# Tuning a minibinder against lumazine synthase

A glutamate projects from a helix at this site on 6,7-dimethyl-8-ribityllumazine synthase, its negative charge set beside a nonpolar isoleucine and leucine. The target, from Pseudomonadota, is an enzyme of riboflavin biosynthesis. The binder has 64 residues and meets it with two helices and the loop between them. All structures and binding outcomes here are computed predictions, and none comes from an experiment.

Target sequence: MKHSETKGADYNGNNAKIAIVSARFNGEIVNNMRIAAHQTLLENGVNEADIMDVPVPGAFELPLVCKALAESKKYNAVIALGCVIRGDTPHFDYVCSASAQGIQQASLESNIPIAFGVLTTNTIEQALERSSTSNIELNKGRDTALCVLEMINVLKSI

Starting binder: MKLTKKEKQKLEIYGLAIKIYERQLEKYNNPEYKRYPGYGSKEHYKKQYKKALREYNKLLKKAQ

The two are predicted to dock like this:
Amino acid sequence: MKHSETKGADYNGNNAKIAIVSARFNGEIVNNMRIAAHQTLLENGVNEADIMDVPVPGAFELPLVCKALAESKKYNAVIALGCVIRGDTPHFDYVCSASAQGIQQASLESNIPIAFGVLTTNTIEQALERSSTSNIELNKGRDTALCVLEMINVLKSI
Amino acid sequence: MKLTKKEKQKLEIYGLAIKIYERQLEKYNNPEYKRYPGYGSKEHYKKQYKKALREYNKLLKKAQ
């Protein structure tokens, strides 16, 4: 559910350096999110030259690369983008759990915001709805970009 | 009978999903294709494809 307005939220992206780590698995869906995230960052003052794109094979690989980028201290925040769609084996559950826990741990250990933009759905249709290019307000990539910008400013203010 | 806003969105989503299912099913027909472990079986994709196609066609009929 989108909470479109939080009183006092600051999305100012001036001088922010952002890394976006994108899984190639389910790449059409993930690319929809990546494009929306880029657009949202640019609209909020982030310079295109300060956005670093790093592809990885799948969502399972997101935590390691996010950790490395966060620990490098070159970036103010990291956006992790992936899409895991339930198949007919327990592979779905393992990948979802590993990516979520690993990304949270990487963020806490580095003190760098890492937004969790991994769609975990039962069908392709559900993932397409949450990566919509025709209704950007439903796009998880946009939400992660707003999240990292707000978190950068929250951390500055404390 | 015209489609509601939500039904128009579903029609668009099912149309996109069908294209993705068809591309994946075509890959299973390639004898050199090596399935990435995260993709479901051919049978799993066929089941999802048939469901999406039925829902898409229902909405198309309603829109006419």
């Amino acid at each position: 559910m989108k909470h479109s307005e939080t009183k006092g939220a600051d999305y100012n992206g001036n001088n922010a350096k952002i890394a976006i780590v994108s899984a190639r698995f389910n790449g059409e869906i993930v690319n929809n999110m990546r494009i929306a995230a880029h657009q949202t960052l640019l609209e909020n003052g982030v310079n295109e030259a300060d956005i670093m794109d790093v592809p990885v094979p799948g969502a399972f690989e997101l935590p390691l690369v996010c950790k490395a980028l966060a620990e490098s201290k070159k970036y103010n925040a990291v956006i992790a983008l992936g899409c895991v769609i339930r198949g007919d084996t327990p592979h779905f559950d393992y990948v979802c759990s590993a990516s979520a826990q690993g990304i949270q741990q990487a963020s806490l250990e580095s003190n760098i915001p890492i937004a969790f933009g991994v769609l975990t759905t039962n069908t392709i249709e559900q993932a397409l709805e949450r990566s919509s290019t025709s209704n950007i307000e439903l796009n998880k990539g946009r939400d992660t970009a707003l999240c990292v910008l707000e978190m950068i400013n929250v951390l500055k203010s404390i | 009978m015209k489609l509601t806003k939500k039904e128009k969105q579903k029609l668009e989503i099912y149309g996109l999903a069908i294209k993705i299912y068809e591309r994946q099913l075509e890959k299973y027909n390639n004898p050199e294709y090596k399935r990435y472990p995260g993709y479901g079986s051919k049978e799993h994709y066929k089941k999802q494809y048939k469901k999406a196609l039925r829902e898409y066609n229902k909405l198309l009929k309603k829109a006419q």

Each round is compared with the baseline, meaning the best design so far.

## Round 1: alanine 17 to valine

Q: What happens when alanine 17, in the binder's first helix, becomes valine?

A: The calculation strongly disfavors the mutation, and Ala17 stays. Its methyl group rests against target Glu125, whereas with valine the binder cannot be placed reliably. A branched side chain probably does not fit where the helices approach so closely.

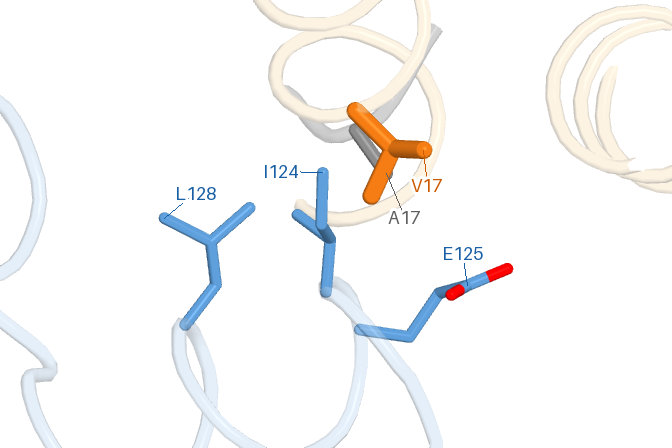
Alanine 17 to valine, with the old side chain in gray, the new one in orange, and target Ile124, Glu125 and Leu128 in blue. Each close-up shows one of several predicted models, with close polar atoms joined by dashes; some don't hold up in repeat predictions, and the text doesn't count them.

## Round 2: histidine 44 to serine

Q: How does the binder fare with histidine 44 to serine, in its second helix?

A: Predicted binding is about the same, so the baseline stands. His44 lies against target Gly87 and Asp88, while serine only grazes Asp88. The ring's contact with this loop seems to contribute little.

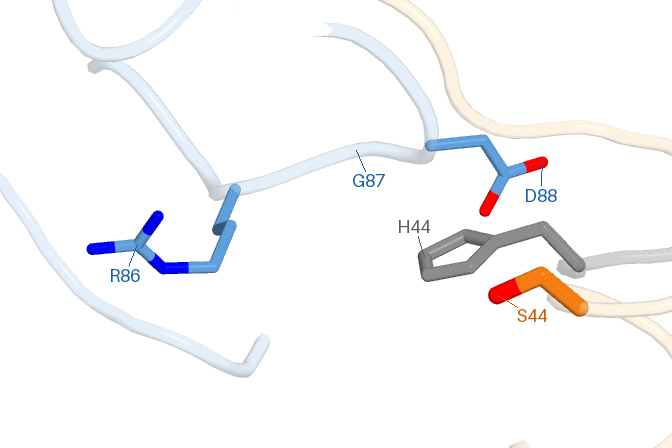
Histidine 44 to serine, beside target Arg86, Gly87 and Asp88.

## Round 3: tyrosine 36 to proline, tyrosine 39 to glutamate, histidine 44 to glutamine

Q: What comes of combining tyrosine 36 to proline and tyrosine 39 to glutamate, both in the binder's loop, with histidine 44 to glutamine?

A: Together they are predicted to stabilize the complex, and all three enter the baseline. Both tyrosines leaned on target Phe25. Pro36 keeps that contact, while Glu39 only brushes Phe25 and Asp88. Gln44 still meets target Gly87 and adds hydrogen bonds to the backbone of Arg86 and Asp88, although binder Ile20 loses contact with target Glu28.

Proline may stiffen the binder's loop, and glutamine's amide suits exposed backbone, but no single mutation can be given the credit.

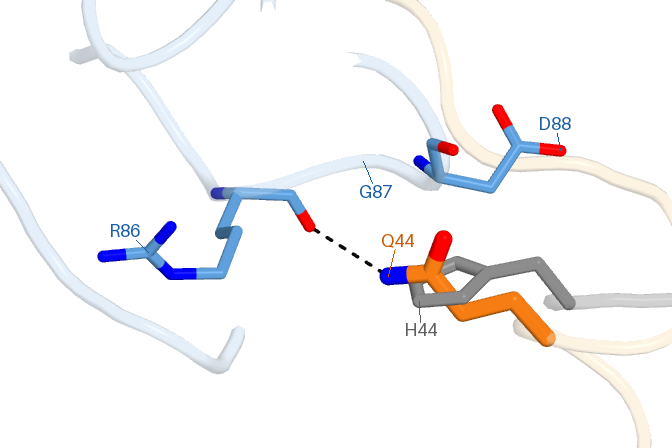
Histidine 44 to glutamine, with target Arg86, Gly87 and Asp88.

## Round 4: glutamate 39 to serine

Q: Does glutamate 39 to serine, in the binder's loop, make a difference?

A: The calculation has no clear preference, and Glu39 remains. Both side chains make only glancing contact with target Phe25 and Asp88, and serine also skims Gly87. Binder Ile20 regains its contact with target Glu28. Removing a negative charge near Asp88 brings no evident benefit, perhaps because the contact is so light.

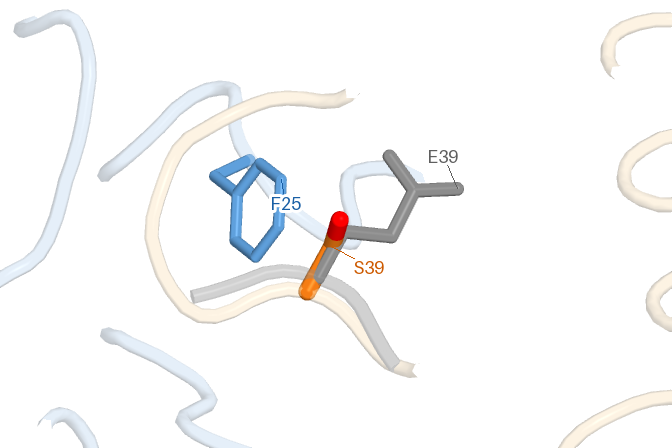
Glutamate 39 to serine, near target Phe25.

## Round 5: glycine 40 to proline

Q: What is the effect of glycine 40 to proline, next along the binder's loop?

A: This mutation is predicted to boost binding and is carried forward. Glycine hardly reached target Gly87 and Asp88, while the proline ring settles against Ile85 and Gly87. Elsewhere, binder Ile20 meets target Glu28, and binder Gln48 gains a hydrogen bond to the backbone of target Asn122. Proline plausibly helps both by adding nonpolar surface and by restricting a flexible loop to a suitable shape.

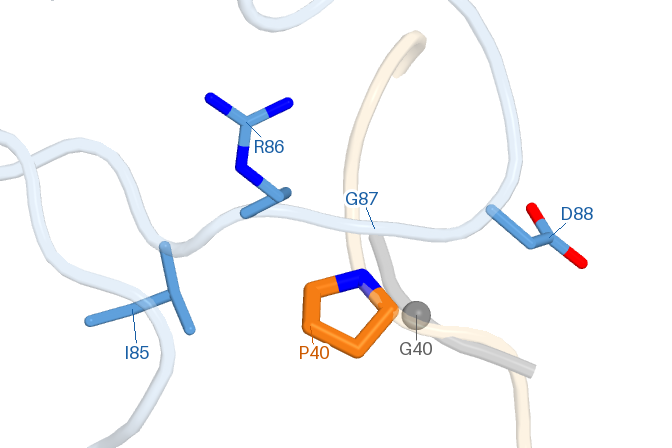
Glycine 40 to proline, with target Ile85, Arg86, Gly87 and Asp88.

## Round 6: glutamine 9 to phenylalanine

Q: How does the complex respond to glutamine 9 to phenylalanine, in the binder's first helix?

A: Phenylalanine is favored by the calculation and joins the baseline. Gln9 made only faint contact with target Asn135. Phe9 lies against Glu129, Ser132, Asn135 and Leu138 of the target, extending the interface. Its broad ring probably covers the leucine and the carbon portions of the polar residues nearby.

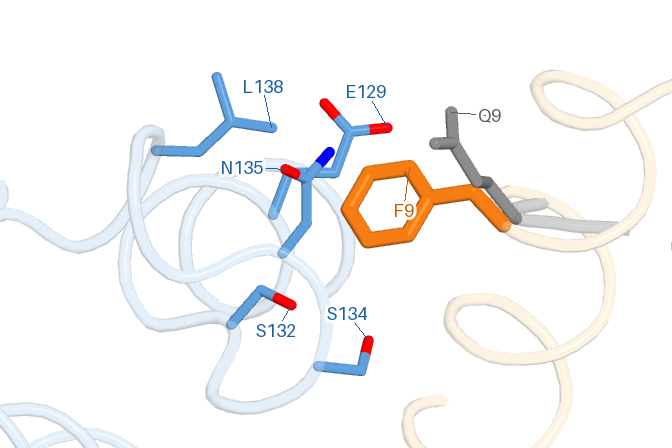
Glutamine 9 to phenylalanine, among target Glu129, Ser132, Ser134, Asn135 and Leu138.

## Round 7: phenylalanine 9 to isoleucine

Q: What follows from phenylalanine 9 to isoleucine at that same binder position?

A: Binding is predicted to diminish, so Phe9 is kept. Isoleucine gives up the contacts with target Glu129, Ser132 and Leu138 and scarcely reaches Asn135. Being nonpolar is apparently not enough here, and the ring's reach and flat face seem to matter.

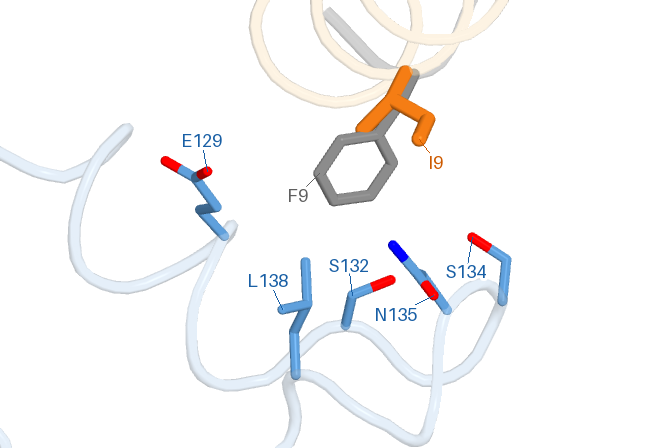
Phenylalanine 9 to isoleucine, among target Glu129, Ser132, Ser134, Asn135 and Leu138.

## Round 8: tyrosine 21 to serine, glutamine 44 to glycine, glutamine 48 to arginine

Q: What if tyrosine 21 to serine, in the binder's first helix, accompanies glutamine 44 to glycine and glutamine 48 to arginine in its second?

A: The trio is predicted to destabilize the complex and is set aside. Tyr21 rested on target Ile124 and Glu125 and hydrogen-bonded to the latter, but serine makes no lasting contact. Gly44 loses the bond to the backbone of target Arg86, and Arg48 trades the bond to the backbone of target Asn122 for contact with Ile124.

Binder Pro37 and Pro40 also separate from target His91 and Ile85, respectively. A new hydrogen bond from the backbone of binder Ser41 to target Asp88, and a salt bridge from binder Lys51 to target Glu125, do not compensate. This round alone cannot divide the cost among the mutations.

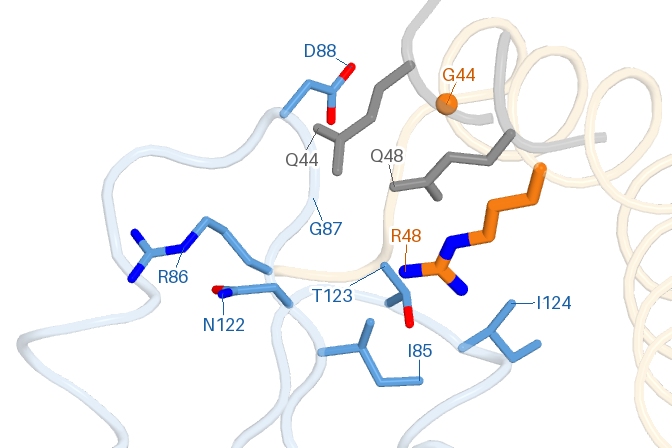
Glutamine 48 to arginine and glutamine 44 to glycine, with target Ile85 through Asp88 and Asn122 through Ile124.

## Round 9: tyrosine 21 to valine

Q: How does the binder's tyrosine 21 to valine fare as a single mutation?

A: It is disfavored by the calculation, and Tyr21 stays. Valine just grazes target Ile124 and loses both the packing and the hydrogen bond with Glu125, presumably because it is short and has no hydroxyl. Binder Gln44 shifts its bond from the backbone of target Arg86 to that of Asp88, and binder Gln48 exchanges its bond to target Asn122 for contact with Thr123.

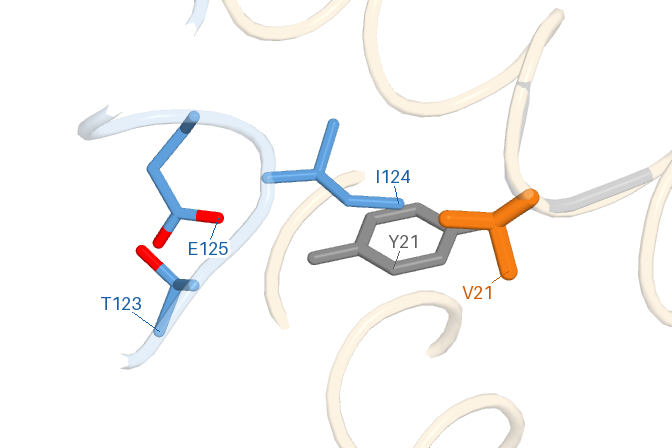
Tyrosine 21 to valine, facing target Thr123, Ile124 and Glu125.

## Round 10: tyrosine 21 to asparagine

Q: And the binder's tyrosine 21 to asparagine?

A: This is predicted to diminish binding sharply, leaving the baseline as it is. Asparagine can donate hydrogen bonds, but it does not take over tyrosine's bond to target Glu125 and only skims Ile124. Binder Pro37, Pro40 and Gln48 lose their respective contacts with target His91, Ile85 and Asn122, although binder Gln44 bonds to the backbone of target Asp88 and binder Lys51 pairs with Glu125.

A short polar group seems a poor substitute for the ring. Similar losses occur in round 8, so the contacts do not fully explain the larger penalty.

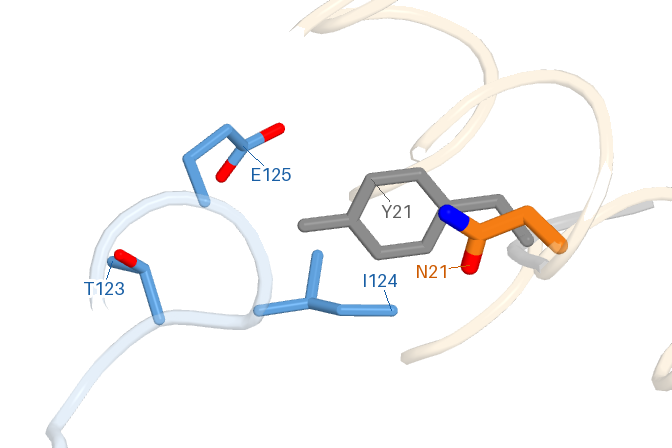
Tyrosine 21 to asparagine, facing target Thr123, Ile124 and Glu125.

## Round 11: leucine 16 to alanine

Q: What does leucine 16 to alanine do in the binder's first helix?

A: The predicted stability of the complex hardly moves, and Leu16 is retained. Alanine still touches target Leu128, as leucine does, which suggests that the extra bulk is dispensable.

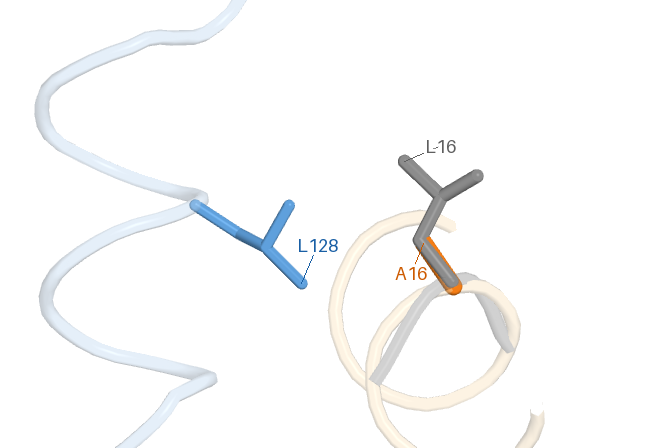
Leucine 16 to alanine, next to target Leu128.

## Round 12: arginine 35 to histidine

Q: Where does arginine 35 to histidine, in the binder's loop, leave the design?

A: It is neither favored nor disfavored by the calculation, so Arg35 stays. Arginine forms a salt bridge with target Asp88, while histidine has no persistent partner on the target. The bridge may be worth little because water competes for both charges.

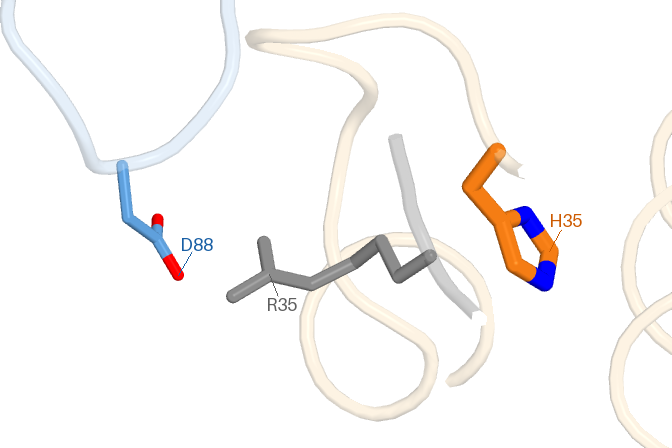
Arginine 35 to histidine, near target Asp88.

## Round 13: asparagine 57 to glutamate

Q: What results from asparagine 57 to glutamate, in the binder's second helix?

A: Computed binding is essentially unchanged, and the mutation is not adopted. Neither side chain holds a contact with the target, so the added charge is probably too distant to matter.

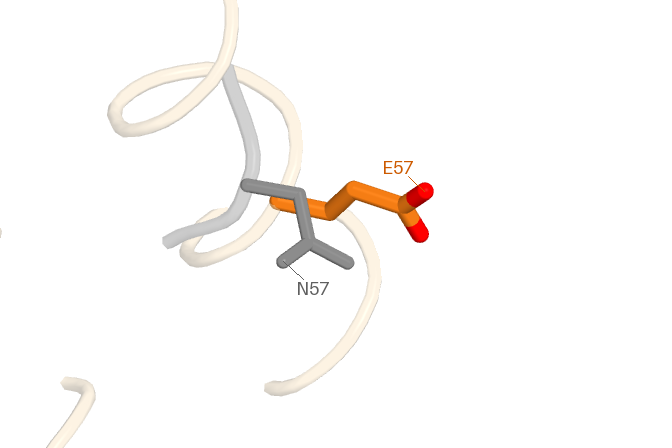
Asparagine 57 to glutamate, with no target residue close enough to be drawn.

## Round 14: arginine 54 to lysine

Q: How does arginine 54 to lysine, in the same binder helix, compare?

A: The two designs come out about level in the calculation, and Arg54 remains. The positive charge is preserved, and neither residue engages the target in a sustained way.

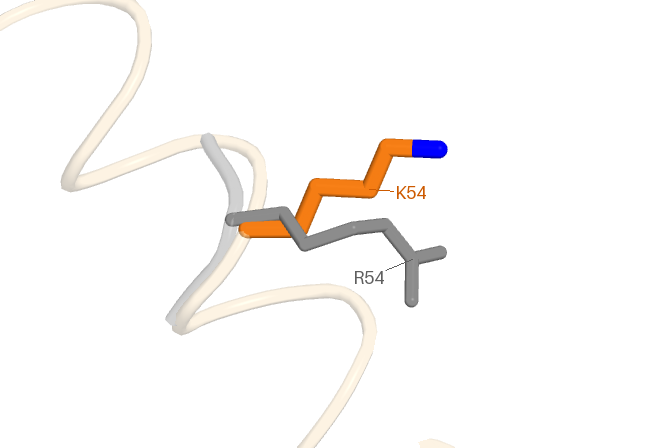
Arginine 54 to lysine, with no target residue near enough to show.

## Round 15: glutamine 48 to glutamate

Q: What is the outcome of glutamine 48 to glutamate, in the binder's second helix?

A: Little change in binding is predicted, and the baseline keeps Gln48. The mutation removes the hydrogen bond to the backbone of target Asn122 and puts a negative charge near target Glu125. Both would ordinarily be drawbacks, so the contacts do not explain this tolerance.

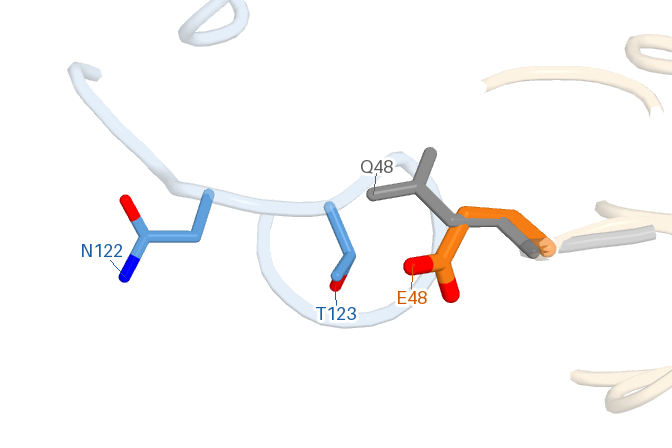
Glutamine 48 to glutamate, beside target Asn122 and Thr123.

## Round 16: proline 37 to serine

Q: What happens with proline 37 to serine, in the binder's loop?

A: The complex is predicted to be about as stable as before, so Pro37 stays. Proline sits against target His91, whereas Ser37 hydrogen-bonds to that histidine through its own backbone. One interaction may roughly replace the other.

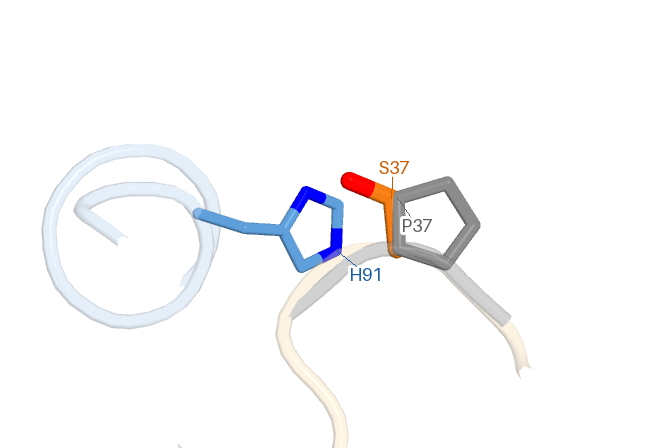
Proline 37 to serine, next to target His91.

## Round 17: leucine 16 to threonine

Q: How does the binder's first helix take leucine 16 to threonine?

A: Predicted binding holds steady, and Leu16 is kept. Threonine, though smaller and partly polar, maintains the contact with target Leu128. Together with alanine, it suggests that a modest side chain is enough here.

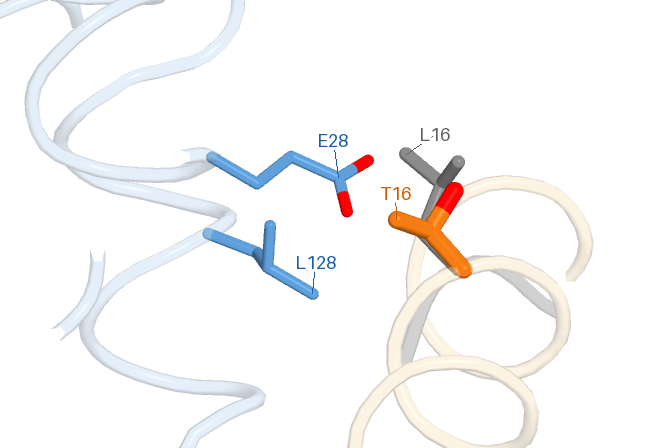
Leucine 16 to threonine, with target Glu28 and Leu128.

## Round 18: tyrosine 21 to glutamate

Q: What comes of the binder's tyrosine 21 to glutamate?

A: Glutamate is predicted to destabilize the complex and is not carried forward. It only brushes target Ile124 and loses tyrosine's contacts with Glu125. Binder Gln48 swaps its bond to target Asn122 for contact with Thr123, while binder Gln44 gains a bond to the backbone of target Asp88. Nonpolar, polar and charged replacements all fall short, which points to the missing ring and hydroxyl as the shared cause.

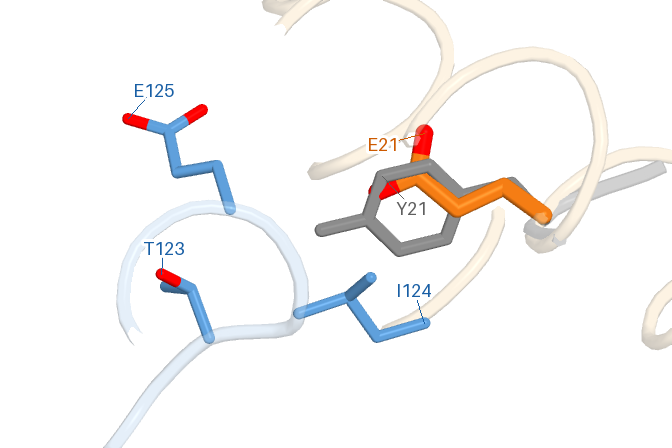
Tyrosine 21 to glutamate, facing target Thr123, Ile124 and Glu125.

## Round 19: isoleucine 13 to glutamate

Q: What is the effect of isoleucine 13 to glutamate, in the binder's first helix?

A: The calculation disfavors it, and Ile13 stays. Isoleucine nestles against target Glu125, Leu128 and Glu129. Glu13 still meets both glutamates and makes a hydrogen bond to the backbone of Glu129, but it loses Leu128 and brings its charge close to that of Glu129. Repulsion and lost nonpolar contact probably outweigh the gains, which include a bond from binder Tyr21 to the backbone of target Ile124 and contact between binder Pro40 and target Arg86.

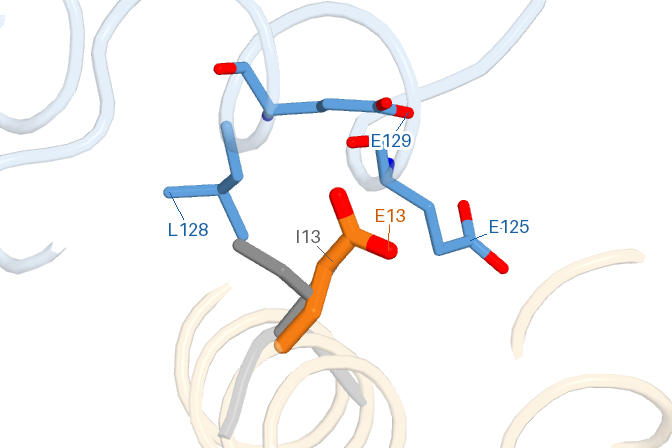
Isoleucine 13 to glutamate, against target Glu125, Leu128 and Glu129.

## The final design

The best design overall is the baseline reached in round 6, which the calculation strongly favors over the start. It carries glutamine 9 to phenylalanine, tyrosine 36 to proline, tyrosine 39 to glutamate, glycine 40 to proline and histidine 44 to glutamine. Its interface is predicted with confidence.

Final binder: MKLTKKEKFKLEIYGLAIKIYERQLEKYNNPEYKRPPGEPSKEQYKKQYKKALREYNKLLKKAQ

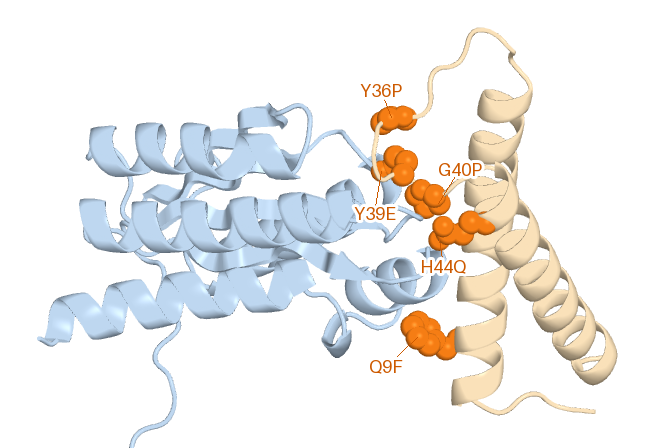
The whole final complex, with the target in pale blue, the binder in pale orange and the side chains that differ from the start as orange spheres.

## What this target wants from a binder

The predictions favor a first helix that fits closely along target Ile124, Glu125, Leu128 and Glu129. On the binder, that means a small alanine at position 17, a nonpolar isoleucine at 13, and a tyrosine at 21 that offers both a ring for packing and a hydrogen bond to target Glu125. An aromatic ring at position 9 extends the interface toward target Asn135 and Leu138.

Against the target loop from Ile85 to Asp88, the predictions favor proline at binder position 40. Binder Gln44, which bonds to that loop's backbone, is favored as part of a set with Pro36 and Glu39, both of which lie against target Phe25 in the final model. Binder positions 16, 35, 37, 39, 48, 54 and 57 tolerate the single substitutions tried, even where a salt bridge or hydrogen bond is lost.

The changes to avoid, according to the predictions, are branched bulk at binder position 17, a negative charge at 13, and replacement of the aromatic ring at 9 or 21 with a smaller side chain.